Q: A leucine flanked by alanines and glutamates marks this site on the large ribosomal subunit protein uL18 from Alphaproteobacteria.

The target sequence is: MLKHLSSEERRTLANRGALKRKNPGKIRLSVFRSGRHIEIQAIDDVRGHTICAASSKEKDFQGKGWNIAGAELVGAAFAKRVVDAGIAENCYFDRGAYRYHGRVKALCEAIRAGGVRI

The starting minibinder, 67 residues long, is: SEEEELERGAREFSRLLVAVARSYGLSPEPLRALFEIRARRVIEAGFDPRLTRRIYSRWFRRALRAL

This is the structural model for those sequences.
């Protein structure tokens, strides 16, 4: 079954391609957001695996994934994992299809505050 | 009042941040930046800048002592 990509989907794919070309070999910090949760992964696209991640779904996470404060806390937790993995200087932020505002912006700013160069 | 709203917000953020910091083993160094970013958002939402920074700075120092 063939699918037609919307103009938004085509723009998103183009933006990701541009980001990868601008950041060859760097670790991609990829966001997932739903109505209740926010998650982020540090993906090594060269080796094809996830190095570390953080999510508002984690059992020990004490915030809520649907609000700004929760996104800030996920970002702080994720930043620690990125720093501990030794990759803090080798990352770029990929907002995917999401607009850079609200929870996504809060997540990114908190990751940066935690010592990750993005 | 505006001050009461700011106190409540800063207290709750501090409580959550301390809890996450303890649970995830966060270093204390990034906490200043997190409070500053949070205060900036609160100011952007329309709260008084001087009052907001004063209250959030106080709760940042409280959070550090709690860790």
């Amino acid at each position: 079954m063939l699918k037609h990509l919307s103009s938004e989907e085509r723009r998103t794919l183009a933006n990701r391609g541009a980001l990868k070309r601008k950041n060859p070999g760097k670790i991609r910090l990829s966001v997932f957001r739903s109505g209740r949760h926010i998650e982020i992964q540090a993906i090594d696209d060269v080796r094809g695996h996830t190095i570390c991640a953080a999510s508002s779904k984690e059992k020990d996470f004490q915030g809520k994934g649907w609000n700004i404060a929760g996104a800030e806390l996920v970002g702080a937790a994720f930043a620690k994992r990125v720093v501990d993995a030794g990759i803090a200087e080798n990352c770029y932020f990929d907002r995917g299809a999401y607009r850079y505002h609200g929870r996504v912006k809060a997540l990114c700013e908190a990751i940066r505050a935690g010592g990750v160069r993005i | 009042s505006e001050e009461e709203e700011l106190e409540r917000g800063a207290r709750e953020f501090s409580r959550l941040l301390v809890a996450v910091a303890r649970s995830y083993g966060l270093s204390p160094e990034p906490l200043r930046a997190l409070f500053e970013i949070r205060a900036r958002r609160v100011i952007e939402a329309g709260f008084d800048p001087r009052l907001t920074r004063r209250i959030y700075s106080r709760w940042f120092r409280r959070a550090l002592r709690a860790l």

How do they fit together?

A: All structures and binding effects here are computed predictions, not measurements. That leucine is target L73, and L16, L17 and V20 of the binder's first helix gather around it. The binder's second helix lays A33 and L34 against target alanines, while its R38, R40 and R41 reach the acidic pair of target E72 and E109. This design is the current lead as the trials begin.

Q: Does binding rise after the binder mutation A19E?

A: No, predicted binding falls sharply. Binder A19, in the first helix, rests against target Q62, and with glutamate there is no reliable bound model. The new negative charge may sit poorly beside a target loop that already carries E58 and D60.

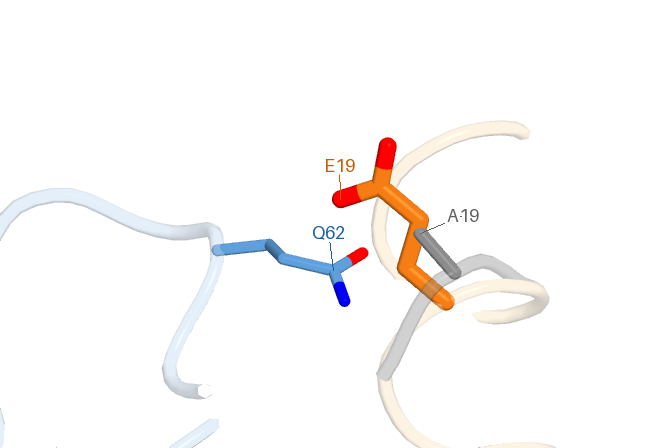
A19E overlaid on the earlier pose near target Q62, with the old side chain gray, the new one orange and target residues blue. The close-ups each come from a single predicted structure, whose polar contacts are dashed; a bond that most other predictions lack is treated as absent in the text.

Q: Does R41K weaken or strengthen binding?

A: It weakens predicted binding greatly. Binder R41, in the second helix, lies against target I68 and A106 and forms salt bridges with E72 and E109. The lysine variant cannot be placed with confidence. Since lysine keeps the charge, the shape and arrangement of the hydrogen-bonding groups probably matter here.

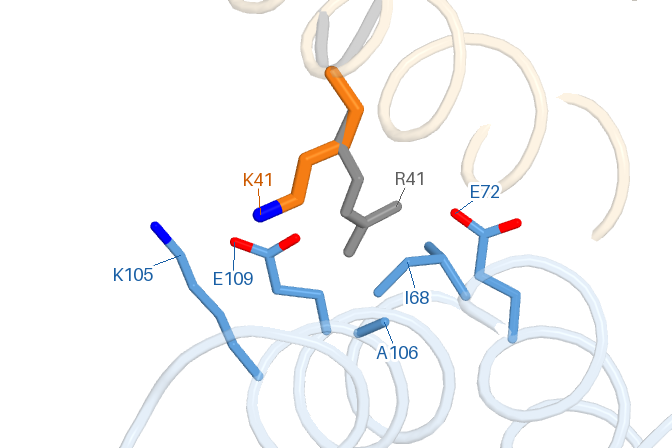
R41K overlaid on the earlier pose among target I68, E72, K105, A106 and E109.

Q: Say whether V20G hurts or helps.

A: It hurts badly in the prediction. Binder V20 covers target L73 from the first helix, and the glycine variant finds no convincing fit. Glycine removes the nonpolar side chain and tends to loosen helices, either of which could account for the loss.

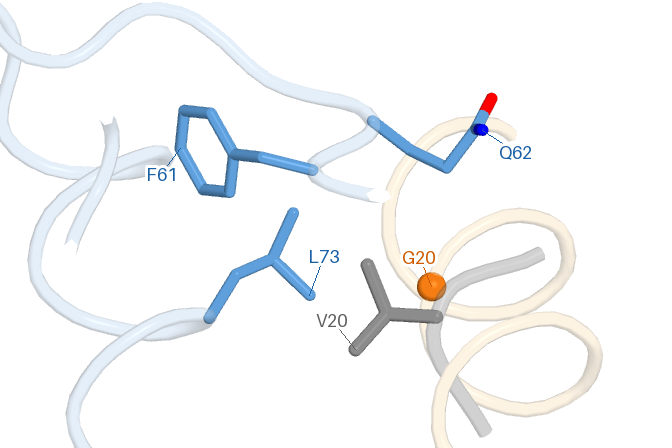
V20G beside target F61, Q62 and L73.

Q: Is Y24W better than the current lead, worse or the same?

A: Its computed binding is far worse. Binder Y24, late in the first helix, hydrogen-bonds to target E58 and the backbone of F61, and touches D60, F61, A77 and R81. Tryptophan yields no trustworthy pose. It is aromatic too, but its extra bulk and missing hydroxyl may not suit this niche.

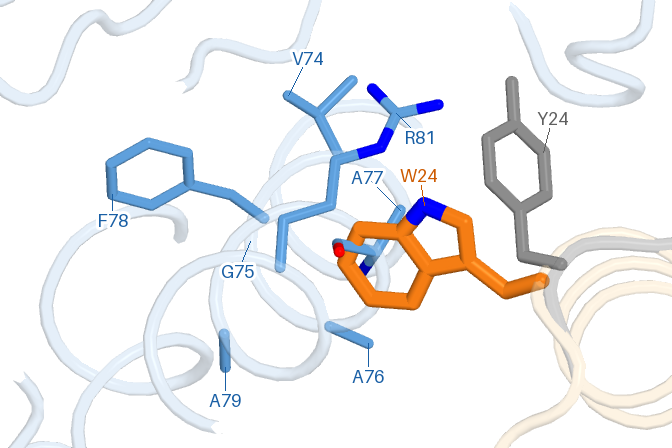
Y24W overlaid on the earlier pose beside target V74 through A79 and R81.

Q: Is Y24R good or bad news for binding?

A: Very bad news, by the prediction. Arginine could in principle pair with target E58 or D60, which the binder's tyrosine contacts, but no dependable complex emerges. A flexible cation may be a poor substitute for a rigid ring, especially next to target R81.

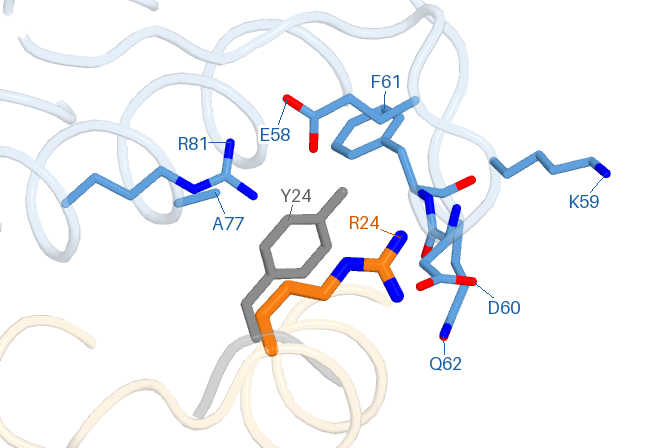
Y24R overlaid on the earlier pose near target E58 through Q62, A77 and R81.

Q: Does the L34V variant hold the target as well as before?

A: No, it is expected to hold far less well. Binder L34 reaches from the second helix to target A110 and A113, whereas valine leaves the binder's placement uncertain. Valine is shorter and less comfortable in a helix, so it may fail to fill the space over those small residues.

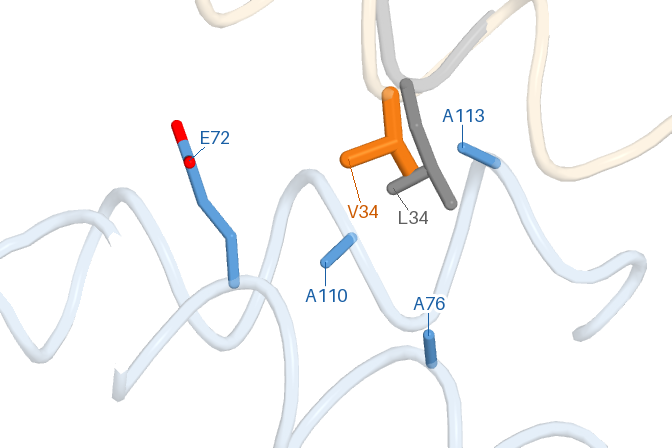
L34V overlaid on the earlier pose among target E72, A76, A110 and A113.

Q: Determine whether binding rises after I37P.

A: No, modelled binding drops steeply. Binder I37 leans on target E109, and the proline variant has no well-defined bound position. Proline lacks the backbone hydrogen a helix needs, so it probably distorts the second helix along its contact face.

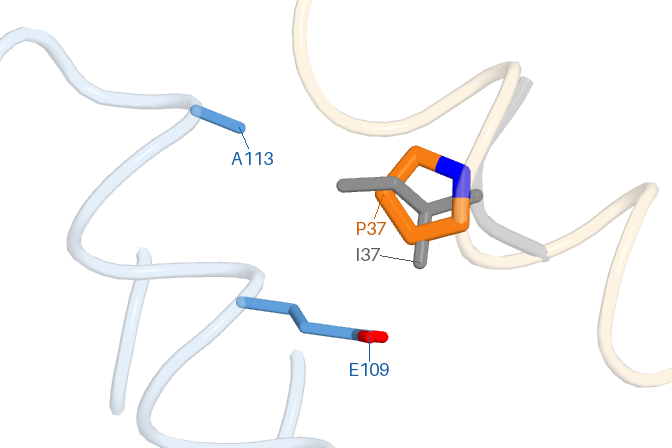
I37P overlaid on the earlier pose near target E109 and A113.

Q: Do L26V and R40L together weaken or strengthen binding?

A: They weaken it severely in the prediction. Binder L26, in the loop between the first two helices, touches target A76 and K80, while binder R40 forms a salt bridge with target E109. No credible pose remains. Shortening the loop side chain or removing the charge could be responsible, and this trial cannot separate them.

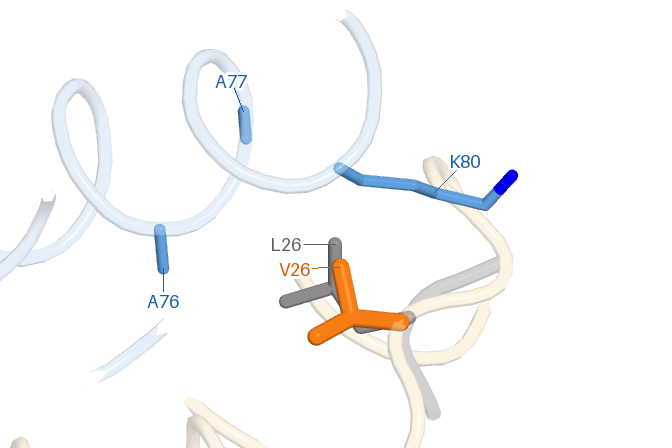
L26V overlaid on the earlier pose beside target A76, A77 and K80.

Q: Does A33P hurt or help?

A: It hurts predicted binding a great deal. Binder A33 meets target A113 early in the second helix, and with proline the complex is no longer modelled reliably. The ring may disturb the local backbone or crowd this close approach.

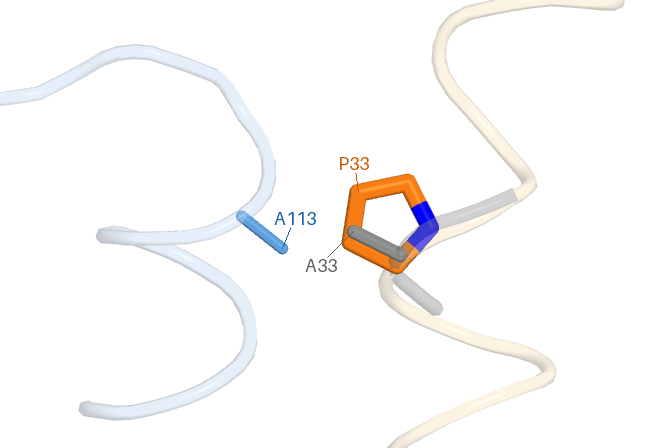
A33P overlaid on the earlier pose next to target A113.

Q: Is A19M with Y24Q better, worse or the same?

A: Far worse for predicted binding. Binder A19 touches target Q62 and binder Y24 bonds to target E58 and F61, but the double variant has no clear way of docking. Glutamine can form hydrogen bonds yet lacks the ring's packing surface. That is a plausible cause, though the larger methionine may contribute.

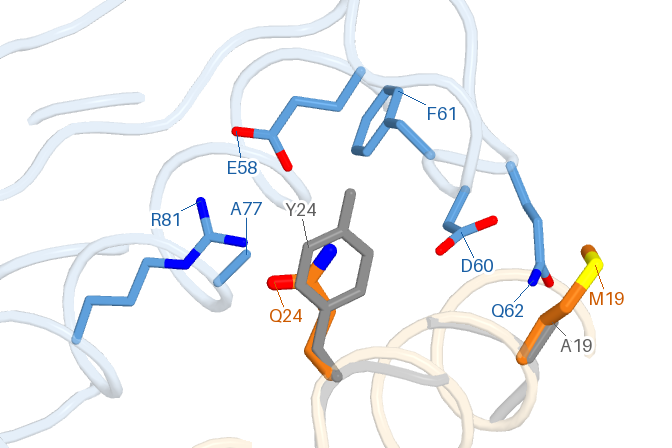
Y24Q and A19M overlaid on the earlier pose near target E58, D60, F61, Q62, A77 and R81.

Q: Is A19N good or bad news?

A: On the current lead, it is very bad news for computed binding. The binder's alanine sits against target Q62, while the asparagine variant gives no pose firm enough to read. Asparagine favors helices less than alanine, which may matter in this sequence, but the contacts do not establish a cause.

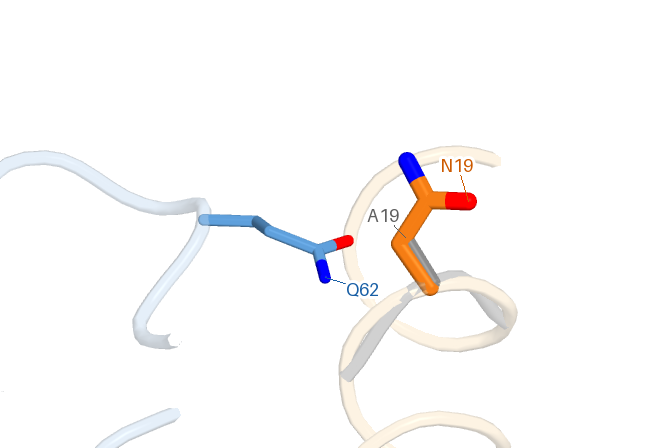
A19N overlaid on the earlier pose beside target Q62.

Q: With S23Q and L34D, does the binder hold on as well?

A: No, its predicted hold is much weaker. Binder S23, in the first helix, only grazes target D60 and Q62, whereas binder L34 covers target A110 and A113. The variant's position is unresolved. Putting aspartate against a nonpolar patch seems the likelier problem, although neither mutation is isolated.

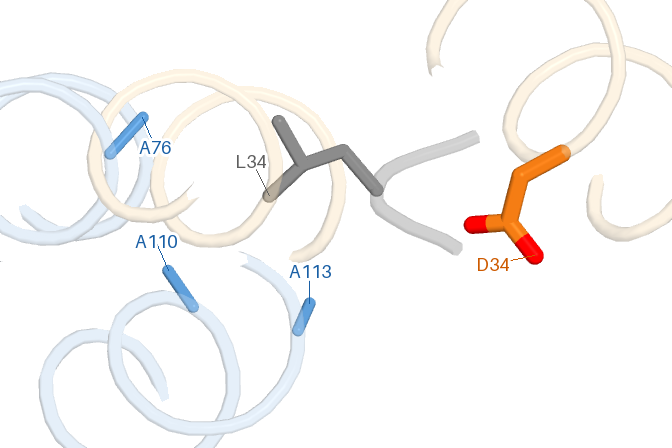
L34D overlaid on the earlier pose among target A76, A110 and A113.

Q: Does binding rise after A19K?

A: No, it falls a long way in the model. Lysine touches target Q62 as alanine does, but the binder shifts. Its Y24 loses packing against target F61, its L34 leaves target A113, and its R41 leaves target A106. Accommodating the long side chain apparently costs contacts on both helices. The starting design remains the current lead.

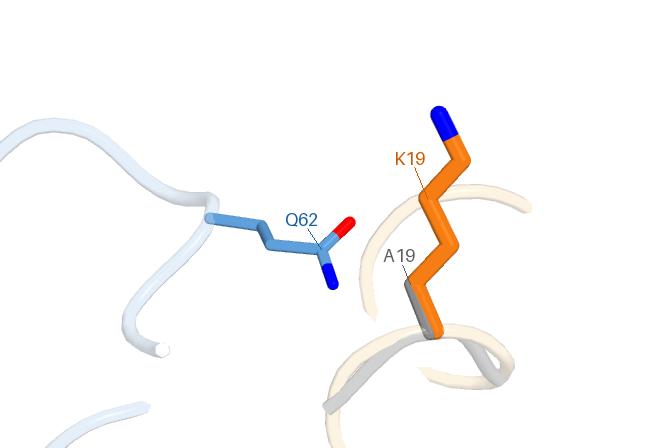
A19K next to target Q62.

Q: Does L17A weaken or strengthen binding?

A: It strengthens predicted binding. Binder L17 presses on target L73 from the first helix, and alanine hardly reaches it. However, binder F13 now meets target A69, binder I37 gains target A110, and binder L34 trades target A110 and A113 for E72. Less bulk at position 17 may let the helices settle more favorably. L17A is carried forward in the current lead.

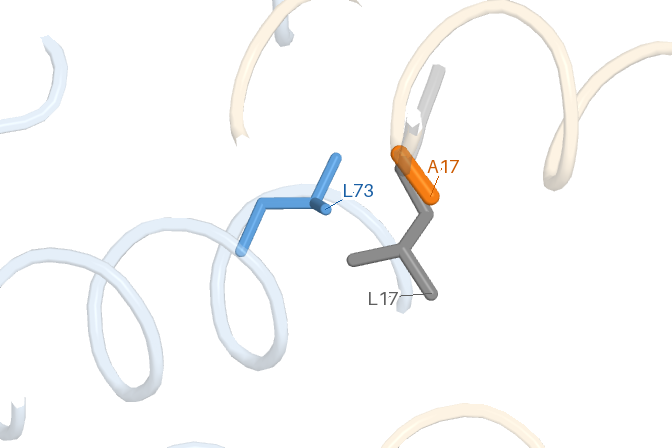
L17A beside target L73.

Q: Say whether L34V hurts or helps with L17A in place.

A: It hurts predicted binding heavily again. Binder L34 now lies against target E72 and A76, and valine once more gives no believable complex. The same result in both settings suggests that leucine's reach or helix preference matters, beyond simply being nonpolar.

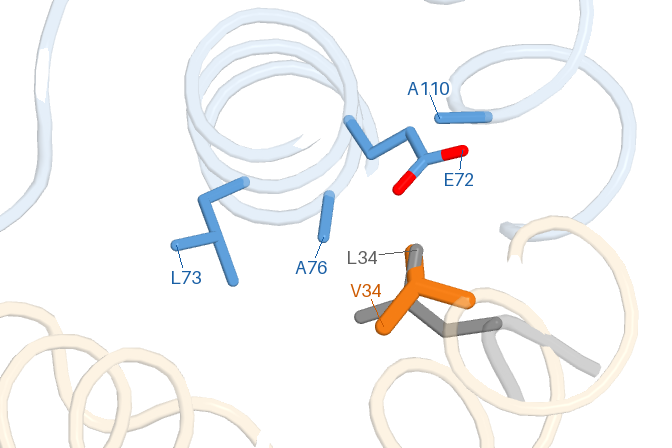
L34V among target E72, L73, A76 and A110.

Q: Is R41H better than the current lead, worse or the same?

A: Its modelled binding is better. Histidine keeps the binder's contacts with target I68 and A106, adds packing against E72, and replaces the salt bridges to E72 and E109 with hydrogen bonds. Elsewhere, binder F13 gains target L73, binder L16 gains target Q62, and binder I37 exchanges target A110 for E72.

A compact polar ring may engage both glutamates while allowing a snugger fit. Arginine and histidine each have a flat group with more than one nitrogen, which could explain why they serve where lysine does not. R41H joins L17A in the current lead.

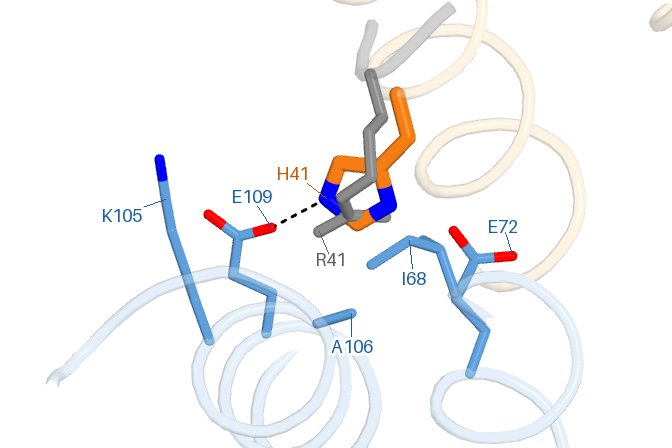
R41H among target I68, E72, K105, A106 and E109.

Q: Is A33M good or bad news?

A: Bad news, as predicted binding declines. Methionine touches target A113 just as the binder's alanine does, so the contacts do not explain the decline. A long, flexible side chain may simply cost more to hold in place without gaining a partner.

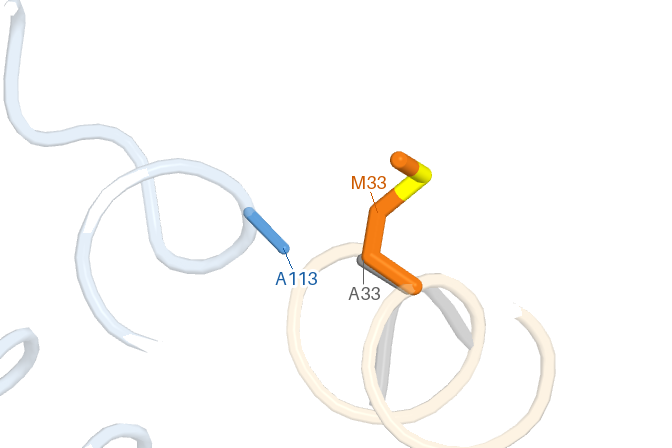
A33M next to target A113.

Q: With A19N and I37L, does the binder hold on as well as before?

A: Yes, and it is predicted to hold even better. Binder N19 keeps alanine's contact with target Q62. At binder position 37, isoleucine touches target E72, E109 and A113, whereas leucine lies against E109 and A110. Binder R15 also gains a hydrogen bond to target Q62, and binder V20 swaps target F61 for A77.

A19N alone is strongly unfavorable in the starting design, so either its effect depends on the surrounding sequence or I37L outweighs it. Neither is tried alone on this background, so neither earns separate credit. Both enter the current lead.

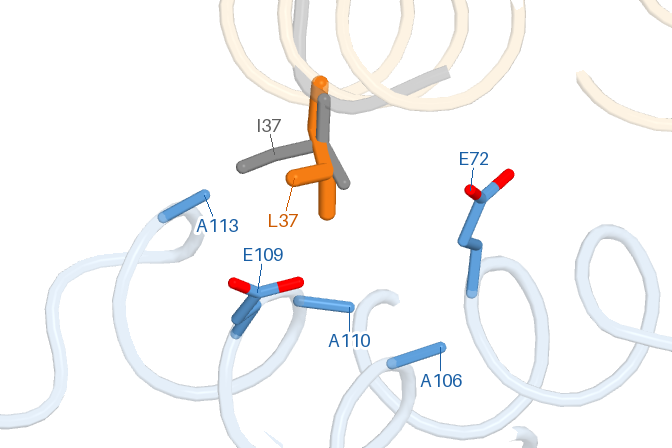
I37L among target E72, A106, E109, A110 and A113.

Q: Determine whether binding rises after S23N.

A: No, computed binding stays about level. Serine and asparagine at binder position 23 both merely brush target D60, which suggests a peripheral position with room for either small polar residue. The current lead keeps S23.

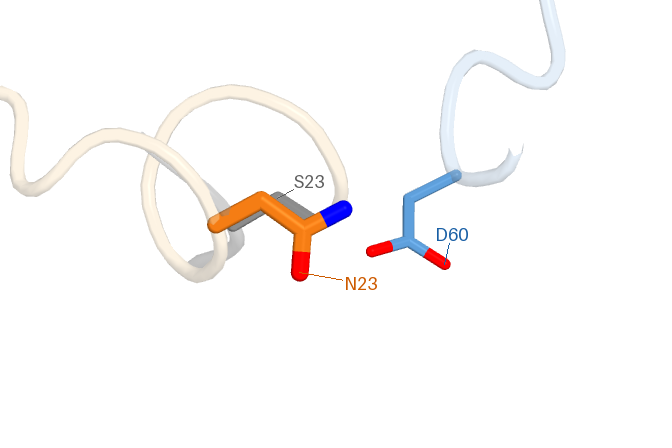
S23N beside target D60.

Q: Which design comes out best overall?

A: The one carrying L17A, A19N, I37L and R41H. It is predicted to bind far better than the start, with a confidently modelled interface.

Its sequence is: SEEEELERGAREFSRLAVNVARSYGLSPEPLRALFELRARHVIEAGFDPRLTRRIYSRWFRRALRAL

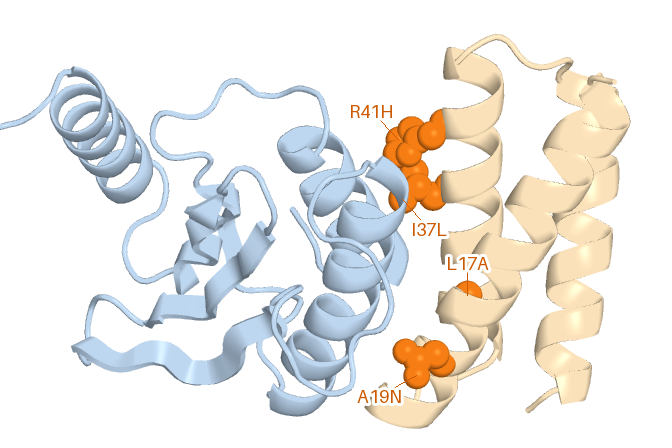
The whole final complex, with the target pale blue, the binder pale orange and the side chains that differ from the start as orange spheres.

Q: What does this target want from a binder?

A: The predictions favor nonpolar cover over target L73, supplied by binder F13, L16 and V20, with a small alanine at position 17. They favor tyrosine at binder position 24, bonding to target E58 and lying against A77 and R81, over tryptophan or arginine. Nearby, binder L26 covers target A76 and K80. Binder R15 and N19 meet target Q62, though asparagine is supported only alongside the other retained mutations.

On the binder's second helix, the predictions favor alanine at 33 against target A113, leucine at 34 against target E72 and A76, and a nonpolar residue such as leucine at 37 against target E109 and A110. The target's E72 and E109 take salt bridges from binder R38 and R40 respectively, and hydrogen bonds from binder H41, where geometry appears to count for more than charge.

The models disfavor glutamate or lysine at binder position 19, glycine at 20, methionine at 33, valine at 34, lysine at 41, and proline at 33 or 37.